Student: The target is the GST C-terminal domain of mouse aminoacyl tRNA synthase complex-interacting multifunctional protein 2.

Target sequence: LFGQKHNAVTLTLIDSWVDIAMFQLREGSSKEKAAVFRSMNSALGRSPWLVGNELTVADVVLWSVLQQTGGSSGAAPTNVQRWLKSCENLAPFSTALQ

Starting antibody Fv, numbered sequentially along each chain: VH: QVQLQESGPGLVKPSETLSLTCTVSGFSPTKYQDHWVRQAPGKGLEWLGVILYNGITAYNTPFTSRLTISVDTSKNQFSLKLSSVTAADTAVYYCARIGSILNAHWGQGTLVTVSS VL: EIVLTQSPDFQSVTPKEKVTITCRASQSVIFLLHWYQQKPDQSPKLLIKHTTILQSGIPSRFSGSGSGTDFTLTINSLEAEDAATYYCQQTGYGPFTFGQGTKLEIK

This is the structural model for those sequences.
């Protein structure tokens, strides 16, 4: 996806974010969802995307789940809010929104 | 049921290469991470490295010059080679396959002793 | 390299009591912290993945919590079969690392 080549550690991190999206963010309690937002905010304080300096499938999946669940973008932590705006402005996310 | 089984020599001479194979049987996902972990007698767990189903690896820092992990997807096997072994490499060696968030399987472990 | 420091190293506990084991990471691993149980002469068994996700077949008395650098494994009502060594593992940064282990014994 997106043609990026990653080392094994980076790929496991991407897989971990996908797991979190599919379980804790989509189907979790309010407490678990809040913990996901805190984890996202921490990661996004260190890089513009969830896994580093480039868009990955982790960002696409997290964004997609947040759209399905009606995520509270206005209540989201600062770095997550910035990330949400970045996701809306990219061609893959803009196309999916239409 | 996924099952993992380590195989290889239990005794290896110093300076030689320790070679182990993990055979995976049963239903297994198509995307997975294959890990090697060891445990010296009476000590804790030490991660050695990982190989993904696509062949990309990462190794623990002390082992980067001595360790090779490989996968043979057609045989559903992955392998460990550790060169230039010493007595410090004596341990129980475990293989593990991690497929999804709820799908983690470990072999029973095999003791490898490095001795003359 | 991320160092994981568990507390305590050893704990002797009475059945039915609540047990808490902590794991502190030398830098944030976000949510990428996992808990394993190892009984004598057995391979490690994954209990909890990604801080809070209880694995299939693991009793509900086990739970995990924390984030960033401070993580906790809780056993709400200890049973005799829970006597084991417990390890935390991080996969937030390479190389992946384990804590030194916490041995639980039954009084």
């Amino acid at each position: 996806l997106f043609g990026q080549k990653h080392n094994a550690v980076t790929l496991t991190l991407i897989d971990s974010w996908v797991d979190i999206a599919m379980f804790q963010l989509r189907e979790g309690s309010s407490k678990e969802k809040a913990a996901v937002f805190r984890s996202m905010n921490s990661a996004l304080g260190r890089s513009p995307w969830l896994v580093g300096n480039e868009l990955t499938v982790a960002d696409v999946v997290l964004w997609s789940v947040l759209q399905q669940t009606g995520g509270s973008s206005g209540a989201a932590p600062t770095n997550v809010q910035r990330w949400l705006k970045s996701c809306e402005n990219l061609a893959p996310f803009s196309t999916a929104l239409q | 049921q996924v099952q993992l089984q380590e195989s290889g020599p239990g005794l290896v001479k110093p300076s030689e290469t320790l070679s182990l194979t993990c055979t995976v049987s049963g239903f297994s996902p198509t995307k997975y991470q294959d890990h090697w972990v060891r445990q010296a007698p009476g000590k804790g767990l030490e991660w050695l490295g990982v190989i993904l189903y696509n062949g990309i690896t990462a190794y623990n820092t002390p082992f980067t010059s001595r360790l090779t992990i490989s996968v043979d997807t057609s045989k559903n096997q992955f392998s460990l080679k550790l060169s230039s072994v010493t007595a410090a490499d004596t341990a129980v060696y475990y293989c593990a396959r991690i497929g999804s968030i709820l799908n983690a399987h470990w072999g029973q472990g095999t003791l490898v002793t490095v001795s003359s | 390299e991320i160092v994981l420091t568990q507390s305590p190293d050893f704990q002797s506990v009475t059945p039915k009591e609540k047990v808490t084991i902590t794991c502190r990471a030398s830098q944030s691993v976000i949510f990428l912290l996992h808990w394993y149980q190892q009984k004598p002469d057995q391979s490690p068994k994954l209990l909890i993945k990604h801080t809070t996700i209880l694995q299939s077949g693991i009793p509900s008395r086990f739970s995990g919590s924390g984030s960033g650098t401070d993580f906790t494994l809780t056993i709400n009502s200890l049973e005799a079969e829970d006597a084991a060594t417990y390890y935390c593992q991080q996969t937030g940064y390479g190389p992946f690392t384990f804590g030194q282990g916490t041995k639980l014994e039954i009084k």

Tutor: All structures and binding outcomes here are computed predictions, not measurements.

Student: Is light-chain F31I an upgrade over our starting template?

Tutor: No, it's a predicted downgrade. In CDR-L1, F31 lies against S16, W17 and I20 on a target helix. Isoleucine is also hydrophobic, but may lack the ring's reach and breadth. This candidate cannot be placed reliably, so its contacts are unknown.

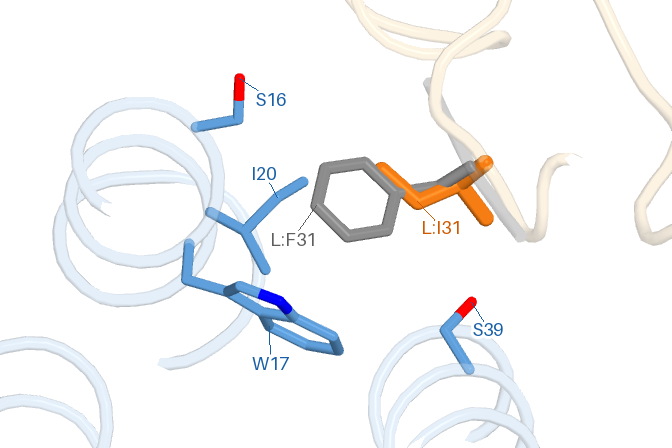
Light-chain F31I laid onto the template's pose, with the old side chain gray, the new one orange, and target S16, W17, I20 and S39 blue. The close-ups each come from a single predicted structure, whose polar contacts are dashed; a bond that most other predictions lack is treated as absent in the text.

Student: Would heavy-chain I56A make the binder better?

Tutor: Probably, yes, by the prediction. This CDR-H2 isoleucine meets target N7 and A8, where a loop enters a helix. Alanine keeps the A8 contact, while light-chain I30 loses its contact with target W17. A smaller side chain may fit the start of the helix more easily. This candidate becomes the template.

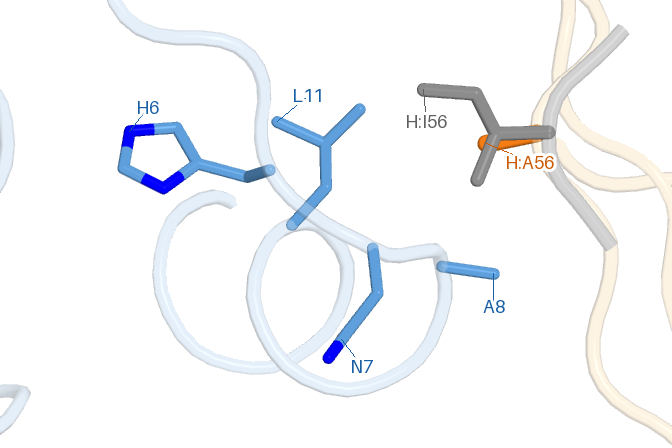
Heavy-chain I56A beside target H6, N7, A8 and L11.

Student: Is the effect of light-chain S28V on affinity positive, negative, or null?

Tutor: Negative, as modelled. Serine and valine both just graze target S42 and R46, but light-chain F31 loses contact with target S16. The branched valine may shift CDR-L1 and unsettle that ring.

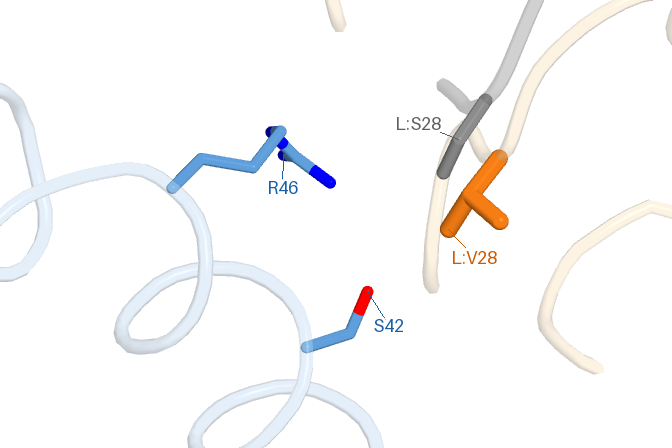
Light-chain S28V near target S42 and R46.

Student: With light-chain F31T, is binding increased, decreased, or unchanged?

Tutor: Predicted binding is decreased. In this template, phenylalanine covers target S16, W17, I20 and S39, whereas threonine only brushes I20 and S39. Taken with F31I, this suggests that a smaller, branched side chain cannot cover the patch, whether polar or hydrophobic.

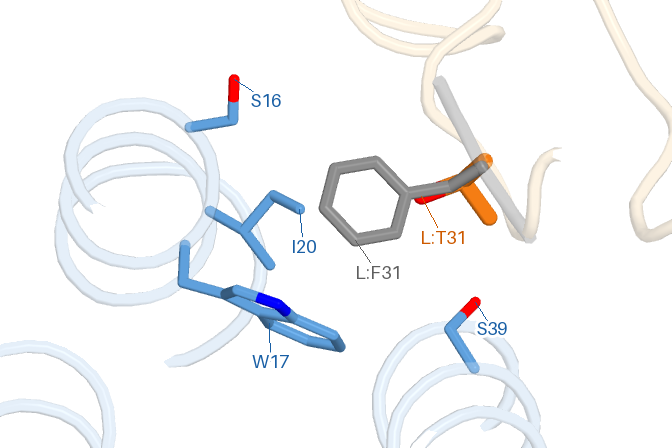
Light-chain F31T with target S16, W17, I20 and S39.

Student: Tell me plainly whether heavy-chain V50W/light-chain I30Q helps or harms.

Tutor: It harms predicted binding greatly. Heavy-chain V50 lightly touches target A8, and light-chain I30 rests against target S39, A43 and R46. Tryptophan might crowd CDR-H2, and glutamine gives up a compact hydrophobic surface. However, the candidate has no dependable bound structure, and I cannot divide the blame.

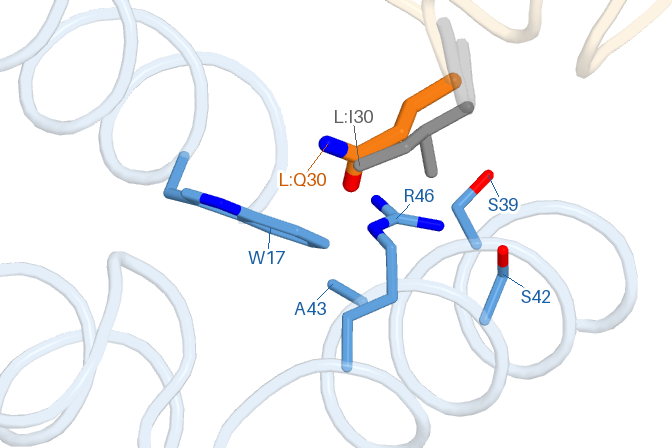
Light-chain I30Q with target W17, S39, S42, A43 and R46.

Student: Does light-chain L32P strengthen binding?

Tutor: Yes, it is predicted to. Leucine sits against target L13, while proline only skims L13 and S16, so the contacts don't explain the gain. Proline restricts the backbone and might hold CDR-L1 in a useful shape. L32P joins heavy-chain I56A in the template.

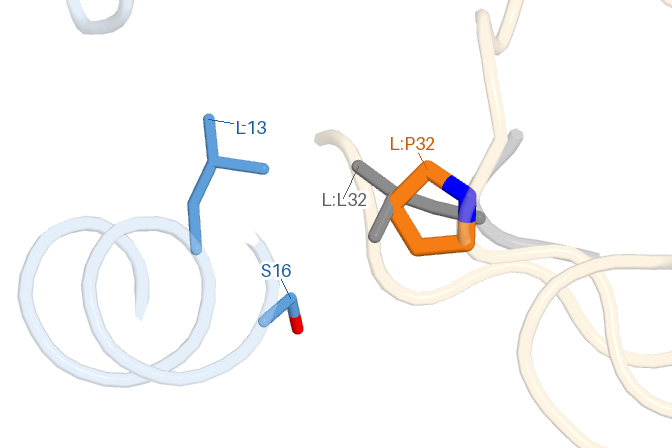
Light-chain L32P beside target L13 and S16.

Student: Is heavy-chain L102T an upgrade over that template?

Tutor: No, it's predicted to be a sideways move. Neither leucine nor threonine at this CDR-H3 position keeps a consistent contact with the target, which may be why the change in size and polarity matters little. The template keeps leucine.

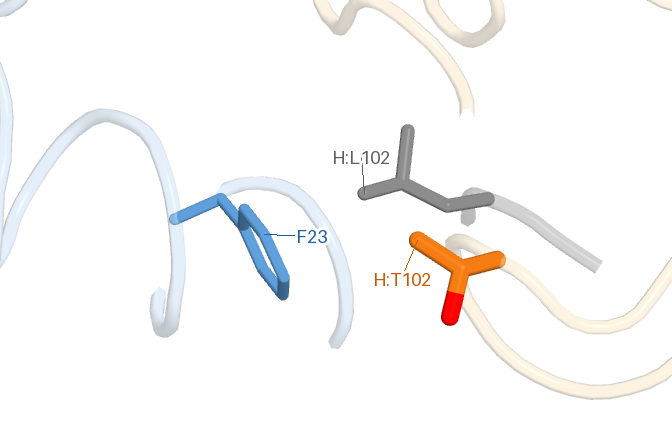
Heavy-chain L102T shown with target F23.

Student: Would light-chain G94M make the binder better?

Tutor: Probably not; it looks far worse in the prediction. This CDR-L3 glycine hardly reaches target V9. Methionine presses against target A8 and V9, and heavy-chain Y53 gains contact with target L11, but light-chain F96 loses V9. Methionine may displace that ring, or the loop may need glycine's flexibility.

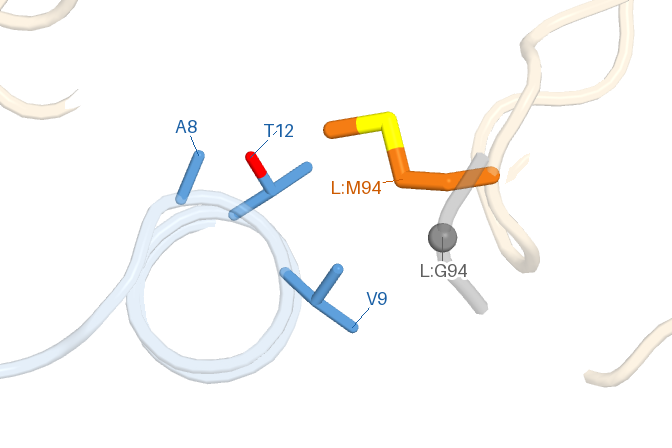
Light-chain G94M near target A8, V9 and T12.

Student: Is the effect of light-chain F31T/P32N positive, negative, or null?

Tutor: Strongly negative for predicted affinity. The pair removes both the ring that covers target S16, W17 and I20 and the proline near target L13 and S16. No trustworthy pose shows what replaces those contacts. F31T is unfavorable alone in an earlier template, and losing proline's rigidity may add to the cost.

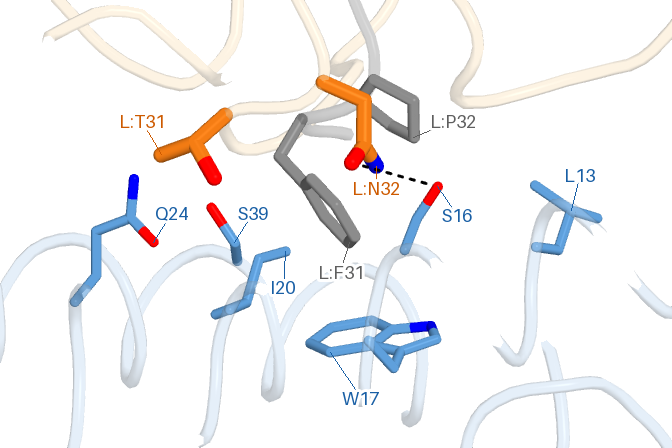
Light-chain F31T/P32N with target L13, S16, W17, I20, Q24 and S39.

Student: Classify binding with light-chain I30L as increased, decreased, or unchanged.

Tutor: About unchanged, as computed. Isoleucine contacts target S39, S42 and A43. Leucine keeps only A43, but a backbone hydrogen bond appears between light-chain H50 and target Q24. These changes may offset each other, and the template keeps isoleucine.

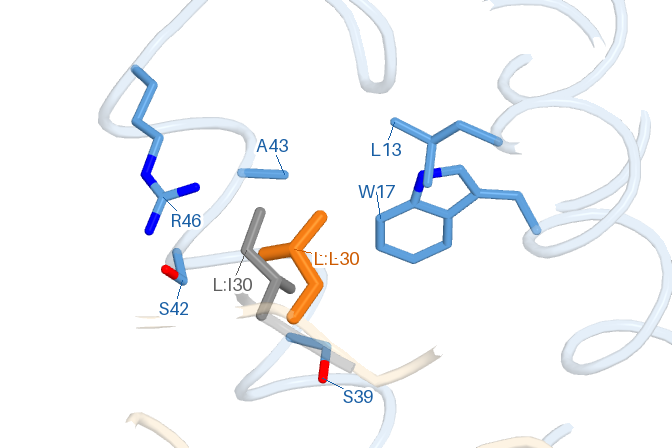
Light-chain I30L among target L13, W17, S39, S42, A43 and R46.

Student: Does heavy-chain L102R/light-chain Y93S help or harm?

Tutor: It helps predicted binding. Unlike leucine, heavy-chain R102 reaches target F23, and arginine's long chain and flat, charged tip can suit an aromatic ring. Light-chain Y93 gives up its hydrogen bond to target R46, leaving a serine that grazes target V9. Meanwhile, heavy-chain Y53 settles against target L11 and hydrogen-bonds to target D15. Neither substitution can be credited alone, and both enter the template.

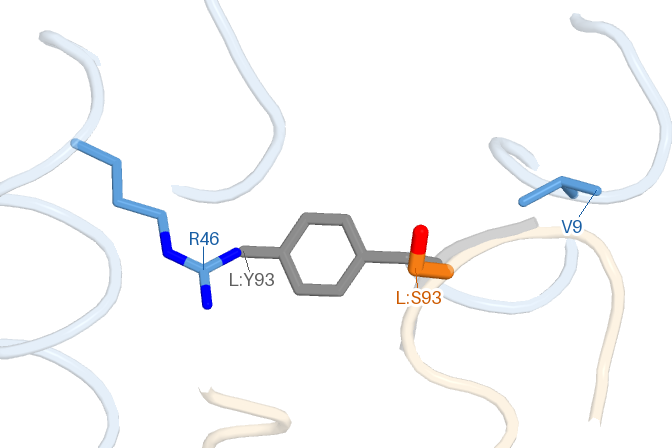
Light-chain Y93S with target V9 and R46.

Student: Does heavy-chain Q33S strengthen binding?

Tutor: No, modelled binding stays about the same. The CDR-H1 glutamine leans on target T12, while the shorter serine makes no lasting contact. That interaction apparently contributes little. The template stays as it is.

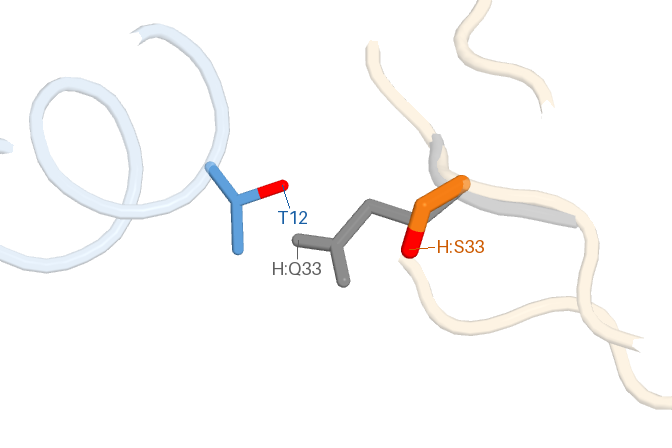
Heavy-chain Q33S beside target T12.

Student: Is light-chain S28T/F31S an upgrade?

Tutor: No, it's a large predicted downgrade. T28 brushes target S42 and R46, where serine has no consistent contact. S31 loses the ring's hold on target S16 and W17 and only skims I20 and S39. Light-chain I30 and P32 pick up contacts nearby, but heavy-chain R102 and light-chain I53 both lose target F23. The other position 31 candidates make the missing ring the likelier cause, though S28T may contribute.

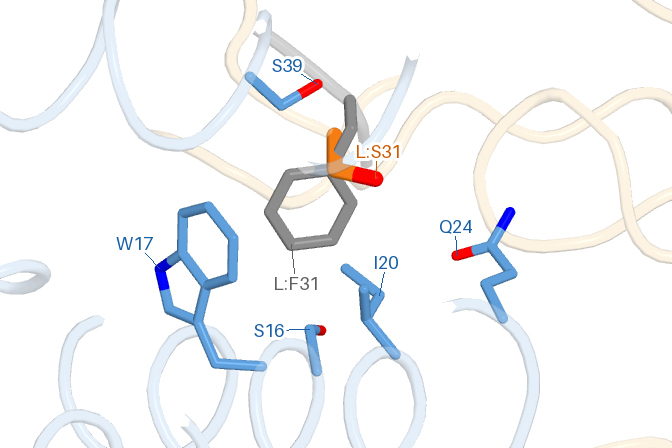
Light-chain F31S with target S16, W17, I20, Q24 and S39.

Student: Would heavy-chain R102W make the binder better?

Tutor: Probably not; its predicted binding looks worse. Tryptophan lies against target D19 instead of F23, and heavy-chain Y53 loses both its contact with target L11 and its hydrogen bond to D15. Size alone seems insufficient here, and the rigid ring may alter how the heavy chain sits.

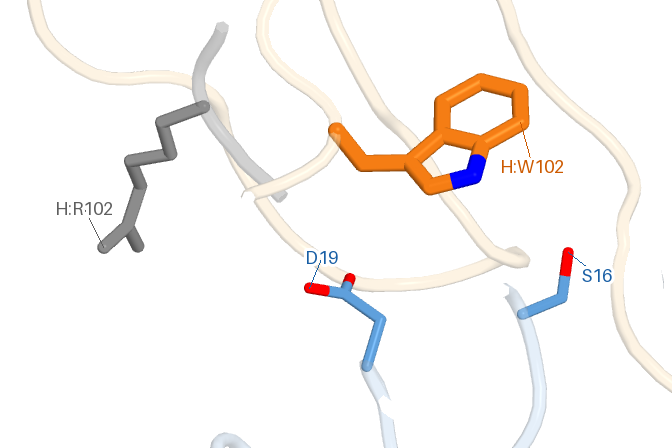
Heavy-chain R102W near target S16 and D19, with the old binder laid onto the new pose.

Student: Is the effect of heavy-chain T57L/light-chain I30Q positive, negative, or null?

Tutor: Negative for computed affinity. Heavy-chain position 57 only grazes target A8 with either residue. Light-chain Q30 trades isoleucine's packing against target S39, S42 and A43 for glancing contacts with L13, W17, A43 and R46. Since leucine is tolerated there, glutamine's polarity may be the problem, but neither candidate carrying I30Q isolates it.

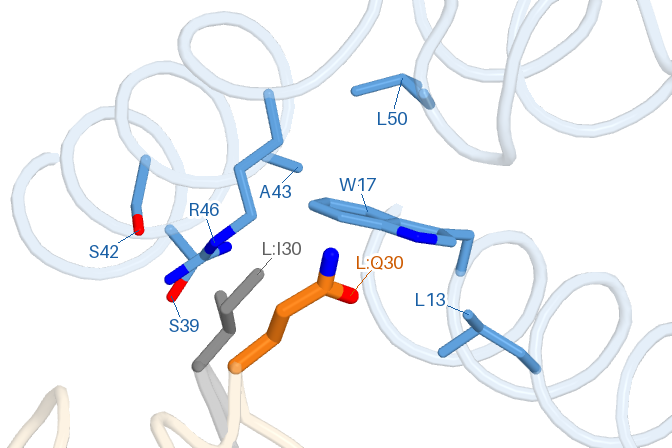
Light-chain I30Q among target L13, W17, S39, S42, A43, R46 and L50.

Student: With light-chain S28D/F96S, is binding increased, decreased, or unchanged?

Tutor: Sharply decreased, in the prediction. Where S28 has no stable contact, aspartate hydrogen-bonds to target S42 and engages target R46 through packing, a salt bridge and a backbone hydrogen bond. But S96 loses the CDR-L3 ring's contacts with target V9 and T12, and heavy-chain Y53 lets go of target L11 and D15. Light-chain P32 does gain target S16, and light-chain H50 gains a backbone hydrogen bond with target Q24. Losing the ring plausibly outweighs these gains, though the substitutions aren't separated.

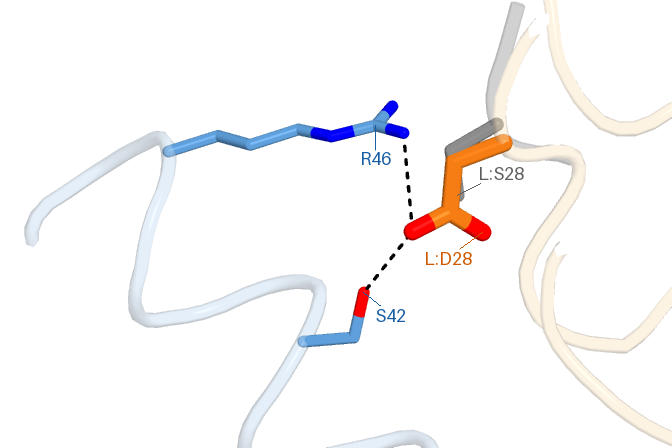
Light-chain S28D beside target S42 and R46.

Student: Which candidate ranks best overall?

Tutor: The one carrying heavy-chain I56A/L102R and light-chain L32P/Y93S. It is predicted to bind far better than the start, with a confidently modelled interface.

Its sequence is: VH: QVQLQESGPGLVKPSETLSLTCTVSGFSPTKYQDHWVRQAPGKGLEWLGVILYNGATAYNTPFTSRLTISVDTSKNQFSLKLSSVTAADTAVYYCARIGSIRNAHWGQGTLVTVSS VL: EIVLTQSPDFQSVTPKEKVTITCRASQSVIFPLHWYQQKPDQSPKLLIKHTTILQSGIPSRFSGSGSGTDFTLTINSLEAEDAATYYCQQTGSGPFTFGQGTKLEIK

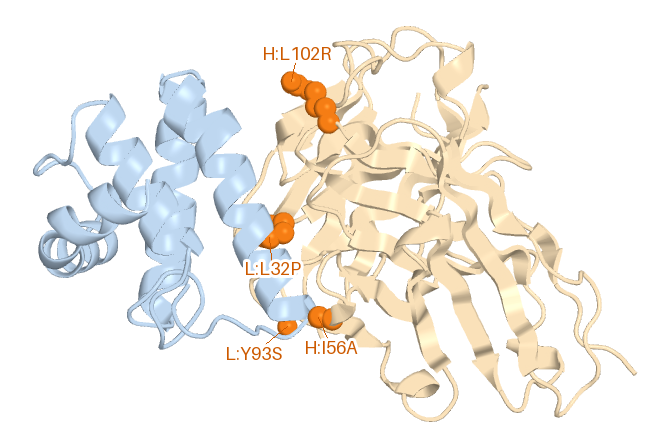
The whole final complex, with the target pale blue, the binder pale orange, and side chains that differ from the start as orange spheres.

Student: What does this target want from a binder?

Tutor: The predictions favor aromatic and hydrophobic cover over its helices. The clearest case is light-chain F31 on target S16, W17 and I20. Light-chain F96 on target V9 and T12 probably matters too, as does isoleucine or leucine at light-chain 30, by target A43. Polar contacts accompany these, though no candidate varies them: light-chain K49 forms a salt bridge with target D19, light-chain T52 hydrogen-bonds to target Q24, and heavy-chain Y53 to target D15.

They also favor a small alanine at heavy-chain 56, by target N7 and A8, and proline at light-chain 32. Arginine at heavy-chain 102, which joins heavy-chain I101 on target F23, is favored together with serine at light-chain 93.

They argue against shrinking light-chain F31, putting methionine in place of light-chain G94, and using valine at light-chain 28 or tryptophan at heavy-chain 102. New contacts, even a salt bridge, bring no predicted benefit in the candidates that also lose the packing of light-chain F31 or F96.